Biochemist: The target is a DUF3303 domain-containing protein: MITVKLRAGMLTSQFKRGGTVMKYAMVWRERRYGSAEAAESAQQRVLSLMQNWKEPEGVAFLQFVVRVGEYGGVALLETDDLSSIHQMTSTFAVFEFEVWPVLDVGDALAAEGAAVAWRESVS

The starting minibinder is: SKKEVTIIIDSGKQSSFVIAMLFMVAFRLISRGVTVKLIFRNSEDGEEEIEIAESPEELAEIAQDFLEENFG

In silico complex, binder last:
């Protein structure tokens, strides 16, 4: 029998990295600025950051689309480390972000069905 | 007196997401009257190709050609 008694530090590191992969929608948009010069300066800052940026390990971009009628977009991504998203949104704080955890529709329906079944079982 | 910015596109180092975002930023800057100089670089062989866009139409054509050649 193999007894798994790992050192706390090593176990902690592995569990953080091996967490459940979750799907997120990351909505980004330009902040409103008081002048054309400020708006341009902000985009030049994004350029400088993006030019040198390397995505955090373990982040997979599944799709990215742009908003109709407004500068901005939505990236659908997966990661097992939520702090990677915080790092990204903090790095590019020149943009505004909304981040939503999301489910594939099948998973959402299964969870909703389980909730209904439980509610119906309560007298 | 018109501003010019340089954007380096390096498909050997940058993810498709980063490259797409660089084009989005370029498009935003050009819409504000900034001239965009694009340097297409392959860091593995050191070759560079330079394109200059002064209008959204020019940038769109350059971006379309790049995407077709590299992701088509």
């Amino acid at each position: 029998m193999i007894t798994v008694k790992l050192r706390a530090g090593m176990l902690t590191s592995q569990f953080k990295r091996g967490g459940t992969v979750m799907k997120y929608a990351m909505v980004w948009r330009e902040r409103r600025y008081g002048s054309a010069e400020a708006a341009e300066s902000a985009q030049q800052r994004v350029l400088s950051l993006m030019q040198n940026w390397k995505e955090p390990e373990g982040v997979a971009f599944l799709q990215f689309v742009v908003r109709v009628g407004e500068y901005g977009g939505v990236a659908l991504l997966e990661t097992d480390d939520l702090s990677s998203i915080h790092q990204m949104t903090s790095t590019f704080a020149v943009f505004e972000f909304e981040v939503w955890p999301v489910l594939d529709v099948g998973d959402a329906l299964a969870a909703e069905g389980a909730a209904v079944a439980w509610r119906e079982s309560v007298s | 007196s018109k501003k010019e910015v340089t954007i380096i596109i390096d498909s050997g180092k940058q993810s498709s997401f980063v490259i797409a975002m660089l084009f989005m930023v370029a498009f935003r800057l050009i819409s504000r009257g900034v001239t965009v100089k694009l340097i297409f670089r392959n860091s593995e062989d050191g070759e560079e190709e330079i394109e200059i866009a002064e209008s959204p139409e020019e940038l769109a054509e350059i971006a379309q050609d790049f995407l077709e050649e590299n992701f088509g």

All structures and binding effects here are computed predictions, with no experimental measurements behind them.

Does changing the binder with A20G and L22V hurt its binding?

Structural biologist: Yes, predicted binding suffers badly. In the parent's first helix, A20 rests against target F64 and L22 against target M50; the variant cannot be placed reliably on the target. Both changes remove nonpolar surface, and glycine can loosen a helix, so either could be responsible.

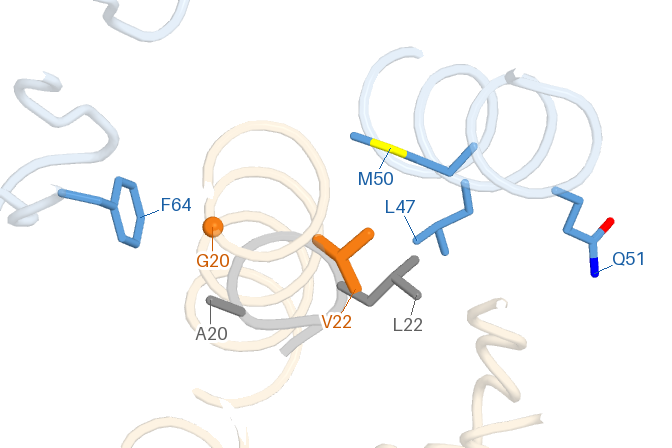
Binder changes A20G and L22V near target M50 and F64, with old side chains gray, new ones orange and target residues blue. Here and below, any dashes link polar atoms that lie close in one sampled model; the text follows the consensus of the predictions, so the two can differ.

Biochemist: Do K3M and M21K improve recognition of the target?

Structural biologist: No, modelled recognition worsens sharply, with no dependable bound arrangement. The parent's K3, on its first strand, forms a salt bridge with target E40, while its helical M21 nestles among target W28, M50 and F95. Burying lysine there is probably costly, though methionine also cannot keep the salt bridge.

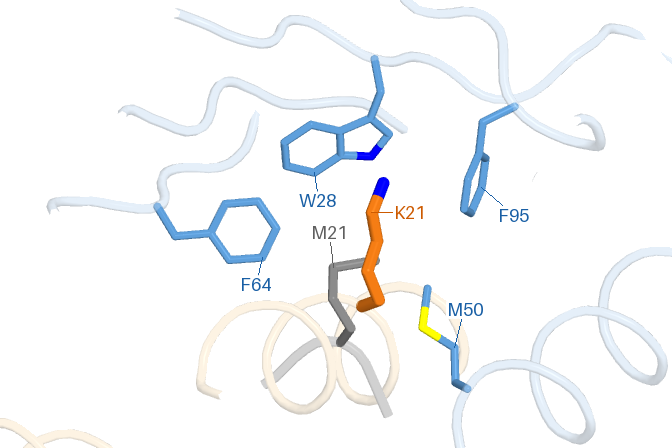
Binder change M21K amid target W28, M50, F64 and F95.

Biochemist: What's the binding outcome of L22N with V34R?

Structural biologist: A large predicted reduction. Binder L22 originally meets target M50, and V34, in a loop, touches target E40. The variant's placement is uncertain, but polar asparagine seems a poor partner for methionine. The arginine may contribute too.

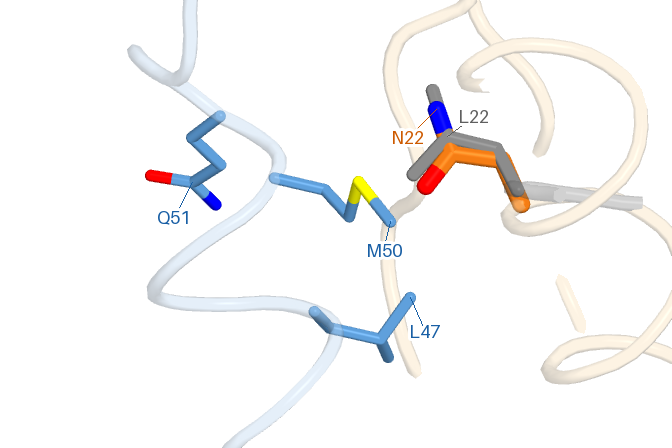
Binder change L22N beside target L47, M50 and Q51.

Biochemist: Does the K3S and L22S variant enhance binding?

Structural biologist: No, it greatly reduces predicted binding, and no convincing complex emerges. Serine offers neither lysine's charge for target E40 nor leucine's nonpolar bulk for target M50, so both losses may matter.

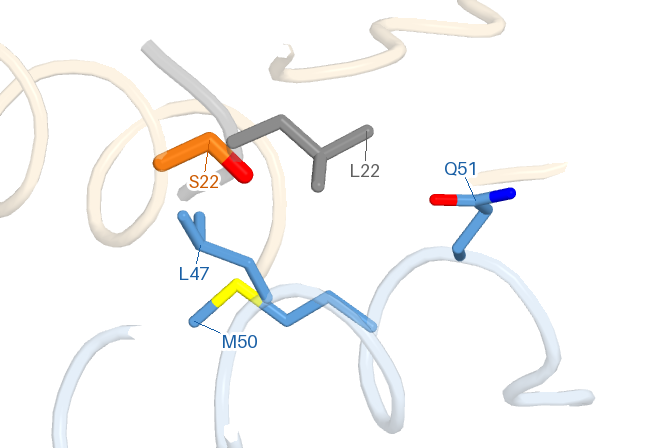
Binder change L22S near target L47, M50 and Q51.

Biochemist: Do V18Y and V34T hurt binding?

Structural biologist: Yes, severely, in the prediction. The parent's valines touch target M50 and E40, respectively, and their replacements have no trustworthy contacts to inspect. Tyrosine might crowd the helix face, but this step doesn't isolate it.

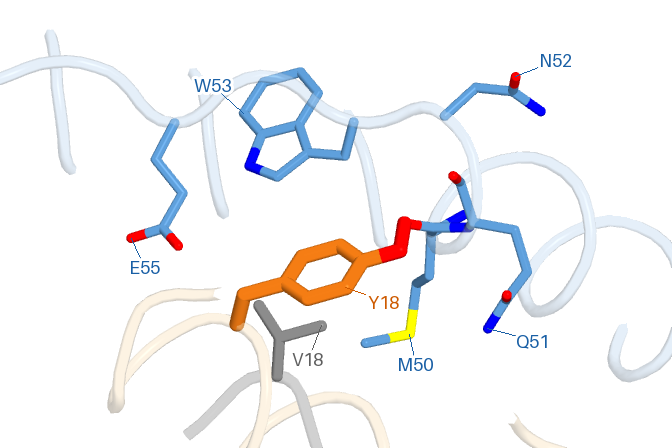
Binder change V18Y alongside target M50, W53 and E55.

Biochemist: Does I8T confer better recognition?

Structural biologist: No, computed recognition is much worse. This strand position keeps its backbone hydrogen bond to target Q51, yet binder V5 loses contact with target L47, and binder V25 with target Q43. Isoleucine may help hold the binder's strand and helix in position.

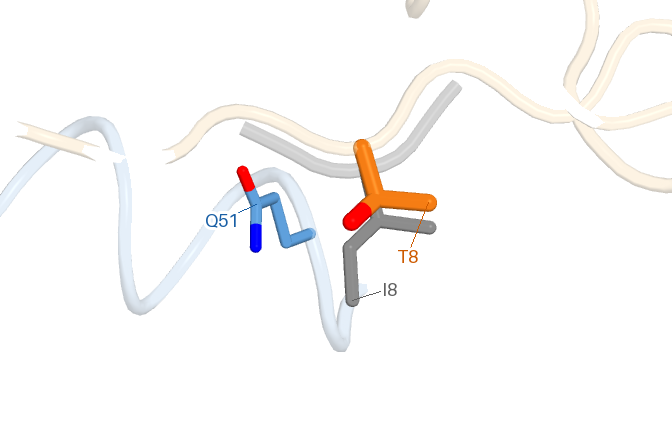
Binder change I8T next to target Q51.

Biochemist: What happens to binding with F17Q?

Structural biologist: No meaningful shift is predicted, so the parent stays. Glutamine preserves this helix position's contacts with target F61 and F64 and adds a hydrogen bond to target E55. Nearby, target F64 trades binder A20 for M21. An aromatic ring appears dispensable here.

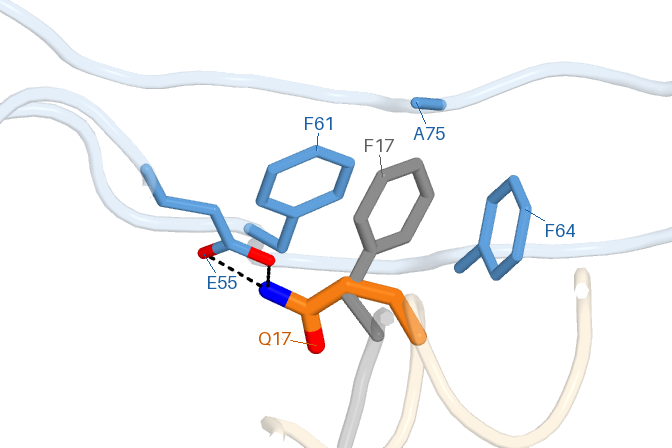
Binder change F17Q with target E55, F61 and F64.

Biochemist: Does the R32V variant enhance binding?

Structural biologist: Yes, it enhances predicted binding and becomes the parent. Arginine at this helix position lies against target E40; valine keeps that contact and adds target A36, while binder L29 now reaches E40 too. A nonpolar side chain plausibly suits alanine's methyl group and glutamate's carbon stem.

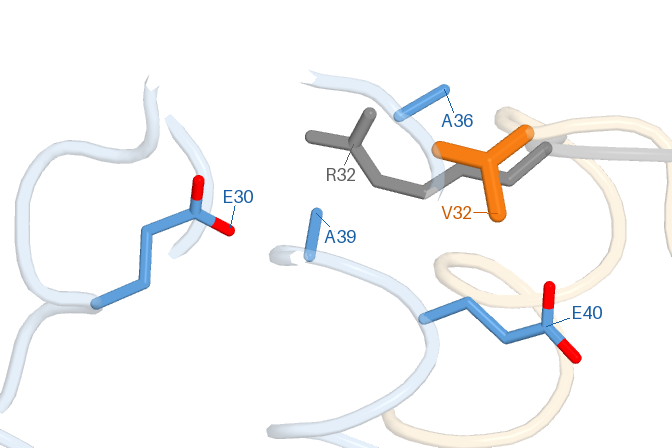
Binder change R32V facing target A36, A39 and E40.

Biochemist: On that parent, does V34Y hurt binding?

Structural biologist: Yes, modelled binding weakens. Tyrosine retains valine's contact with target E40 and adds hydrogen bonds to E40 and Q44. However, binder K3 and L29 no longer press against E40, and binder V32 loses target A36. The new bonds apparently fail to repay the disturbed packing.

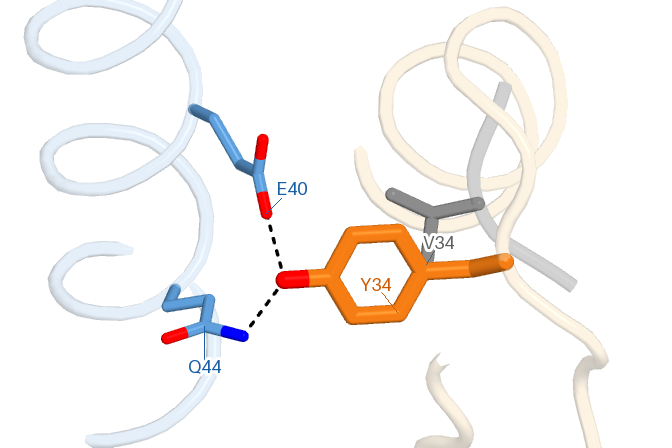
Binder change V34Y beside target E40 and Q44.

Biochemist: Do I19T and L29F improve recognition?

Structural biologist: No, predicted recognition falls steeply. Binder position 19 has no consistent target contact either way. F29 adds target Q44 to leucine's partners, E40 and Q43, but binder K3, V25 and V32 each lose some packing. The ring may displace its neighbours, or threonine may unsettle the helix.

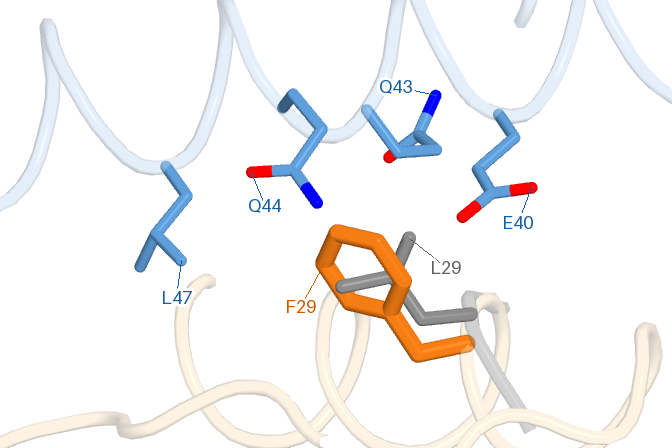
Binder change L29F near target E40, Q43 and Q44.

Biochemist: What's the binding outcome of I7V?

Structural biologist: No appreciable shift in computed binding, and the parent keeps I7. Either side chain reaches target L47 from the strand, so the extra carbon seems to matter little.

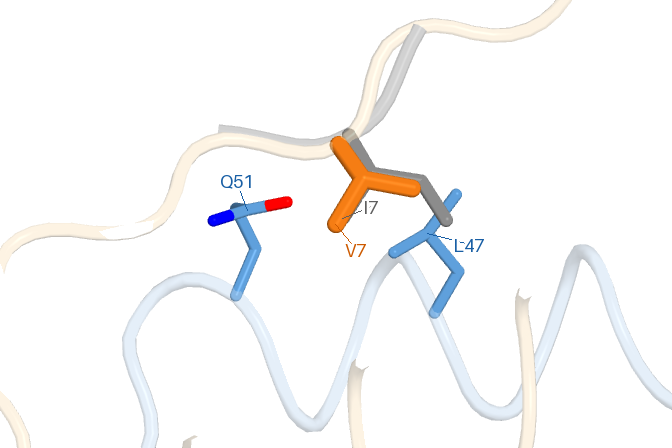
Binder change I7V alongside target L47 and Q51.

Biochemist: Does K3L enhance binding?

Structural biologist: No, it reduces expected binding. Lysine lies along target E40 and pairs with its charge, whereas leucine only grazes target E40 and Q44. This lone change suggests the salt bridge is useful.

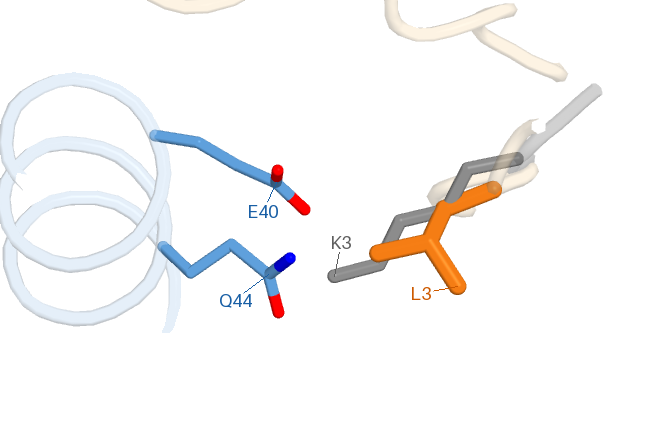
Binder change K3L with target E40 and Q44.

Biochemist: Does L22S alone hurt the current parent's binding?

Structural biologist: Yes, predicted binding declines. Leucine's contact with target M50 dwindles to a faint brush, and binder I8 loses its backbone hydrogen bond to target Q51, although binder V25 gains target L47. That fits a need for nonpolar bulk, as do the earlier paired changes at L22.

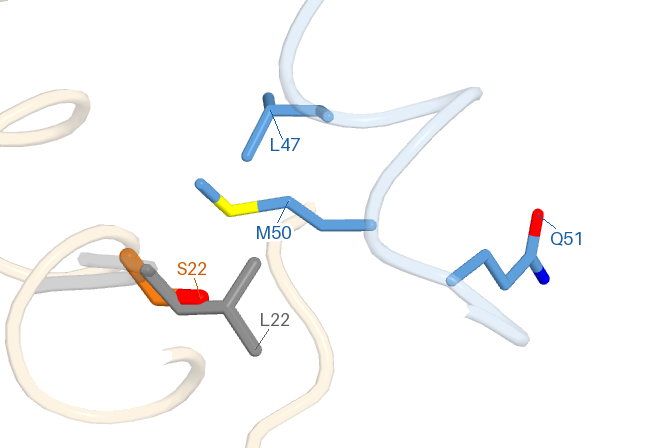
Binder change L22S facing target L47, M50 and Q51.

Biochemist: Does F17R confer improved recognition?

Structural biologist: No, modelled recognition is essentially unaffected, so F17 stays. Arginine still lies against target F61 and F64 and adds a salt bridge to target E55, while binder A20 loses F64. As with glutamine, its carbon stem may stand in for the ring.

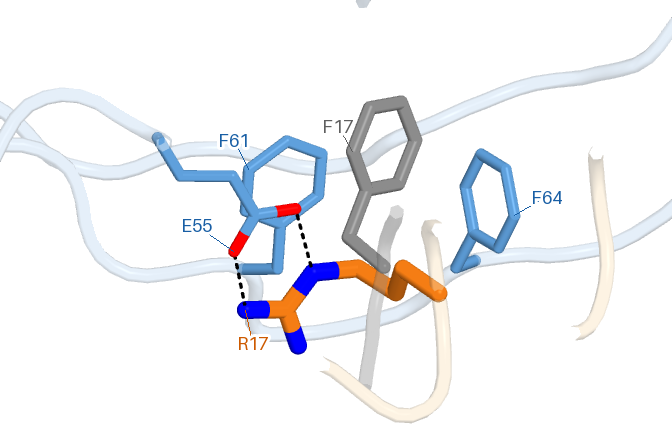
Binder change F17R among target E55, F61 and F64.

Biochemist: How does binding fare with M21F?

Structural biologist: A reduction is predicted. In this parent, methionine touches target W28, M50, F64 and F95; phenylalanine keeps all but F64. Binder F17 gains target W53, but binder V25 loses target Q43 and V46. This pocket probably accommodates a flexible chain better than a rigid ring.

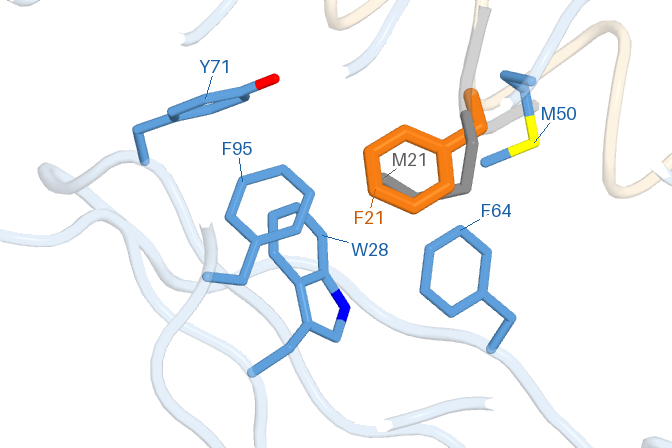
Binder change M21F amid target W28, M50, F64 and F95.

Biochemist: Does the R28H variant enhance binding?

Structural biologist: No, computed binding drops dramatically. From the helix, arginine forms a salt bridge with target E30 and leans on target Q43 and Y71. Histidine keeps these partners, but a hydrogen bond replaces the salt bridge, and binder V32 loses target A36. Shorter and mostly neutral, histidine likely lacks the necessary reach and charge.

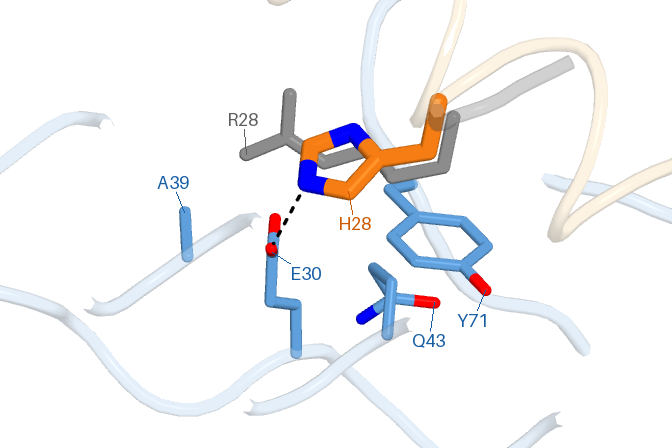
Binder change R28H near target E30, Q43 and Y71.

Biochemist: Do V18T and A20Q hurt binding?

Structural biologist: Yes, they weaken predicted binding. Binder position 18 exchanges nonpolar contact with target M50 for a hydrogen bond to target E55, while position 20 stays against target F64. Uncovering M50 is a plausible cost, but the glutamine could share the blame.

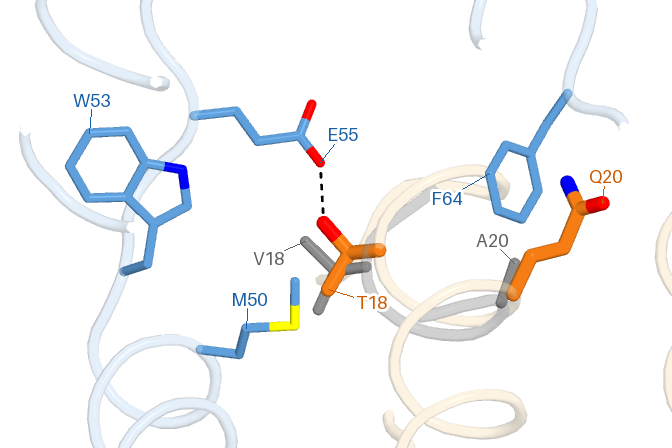
Binder changes V18T and A20Q with target M50, E55 and F64.

Biochemist: Do V25I and V32F improve recognition?

Structural biologist: Yes, predicted recognition improves, and both carry forward into the new parent. Binder position 25 moves from target Q43 and V46 to the wholly nonpolar V46, L47 and M50. Binder F32 adds target A39 to A36 and E40. Binder V5 also regains target L47, while binder L29 lets go of E40. Both larger side chains may cover the target helix better, but their contributions can't be separated.

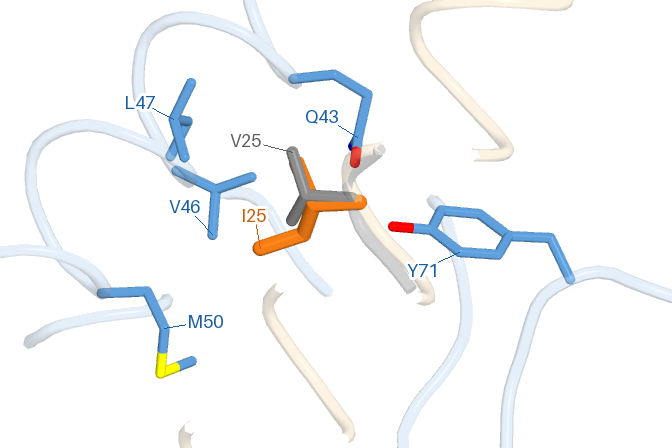
Binder change V25I beside target Q43, V46, L47 and M50.

Biochemist: What's the binding outcome of K3G with I25Y?

Structural biologist: A large reduction in modelled binding. Glycine forfeits the salt bridge to target E40. Tyrosine keeps target V46 but leaves L47 and M50 for Q43, F95 and a hydrogen bond to E30. Binder M21 loses target F95, and binder M24 loses target W28 and Y71. That suggests crowding, though either change could drive the decline.

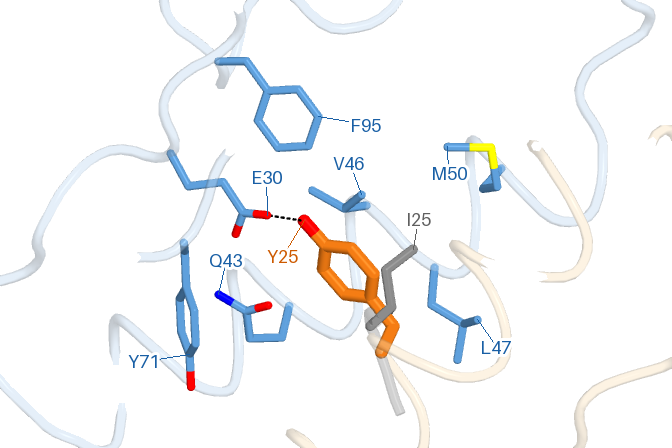
Binder change I25Y among target E30, Q43, V46 and F95.

Biochemist: Which design comes out best overall?

Structural biologist: The one carrying V25I and R32F relative to the start, with far better predicted binding and a confidently modelled interface: SKKEVTIIIDSGKQSSFVIAMLFMIAFRLISFGVTVKLIFRNSEDGEEEIEIAESPEELAEIAQDFLEENFG

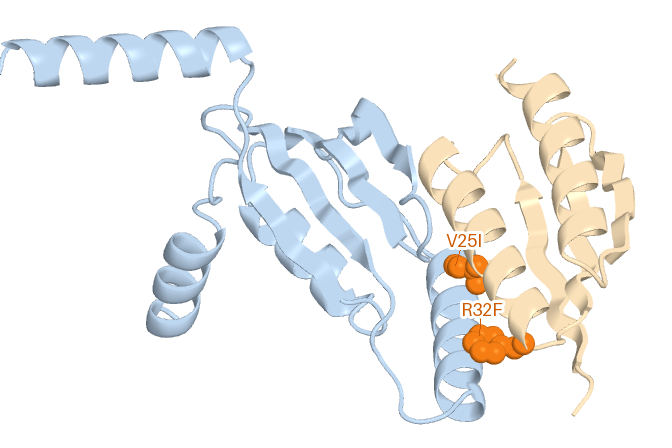
The whole final complex, with the target pale blue, the binder pale orange and the changed binder side chains I25 and F32 as orange spheres.

Biochemist: So what does this target want from a binder?

Structural biologist: The predictions favor a nonpolar helix face with closely fitted side chains. That means flexible M21 among target W28, M50 and F95, M24 against target W28, V66 and Y71, and V18 and L22 over target M50. Binder I25 covers target V46, L47 and M50, and a nonpolar residue at binder position 32 suits the patch around target A36.

They also favor positive charges at binder R28 and K3, facing target E30 and E40, and keeping isoleucine at binder position 8. There is more freedom at binder position 17, which accepts glutamine or arginine, and position 7, which accepts valine. The predictions argue against removing those positive charges, making L22 small or polar, or putting rings at binder positions 21 and 34. An added hydrogen bond seems a poor trade when it disturbs neighbouring packing.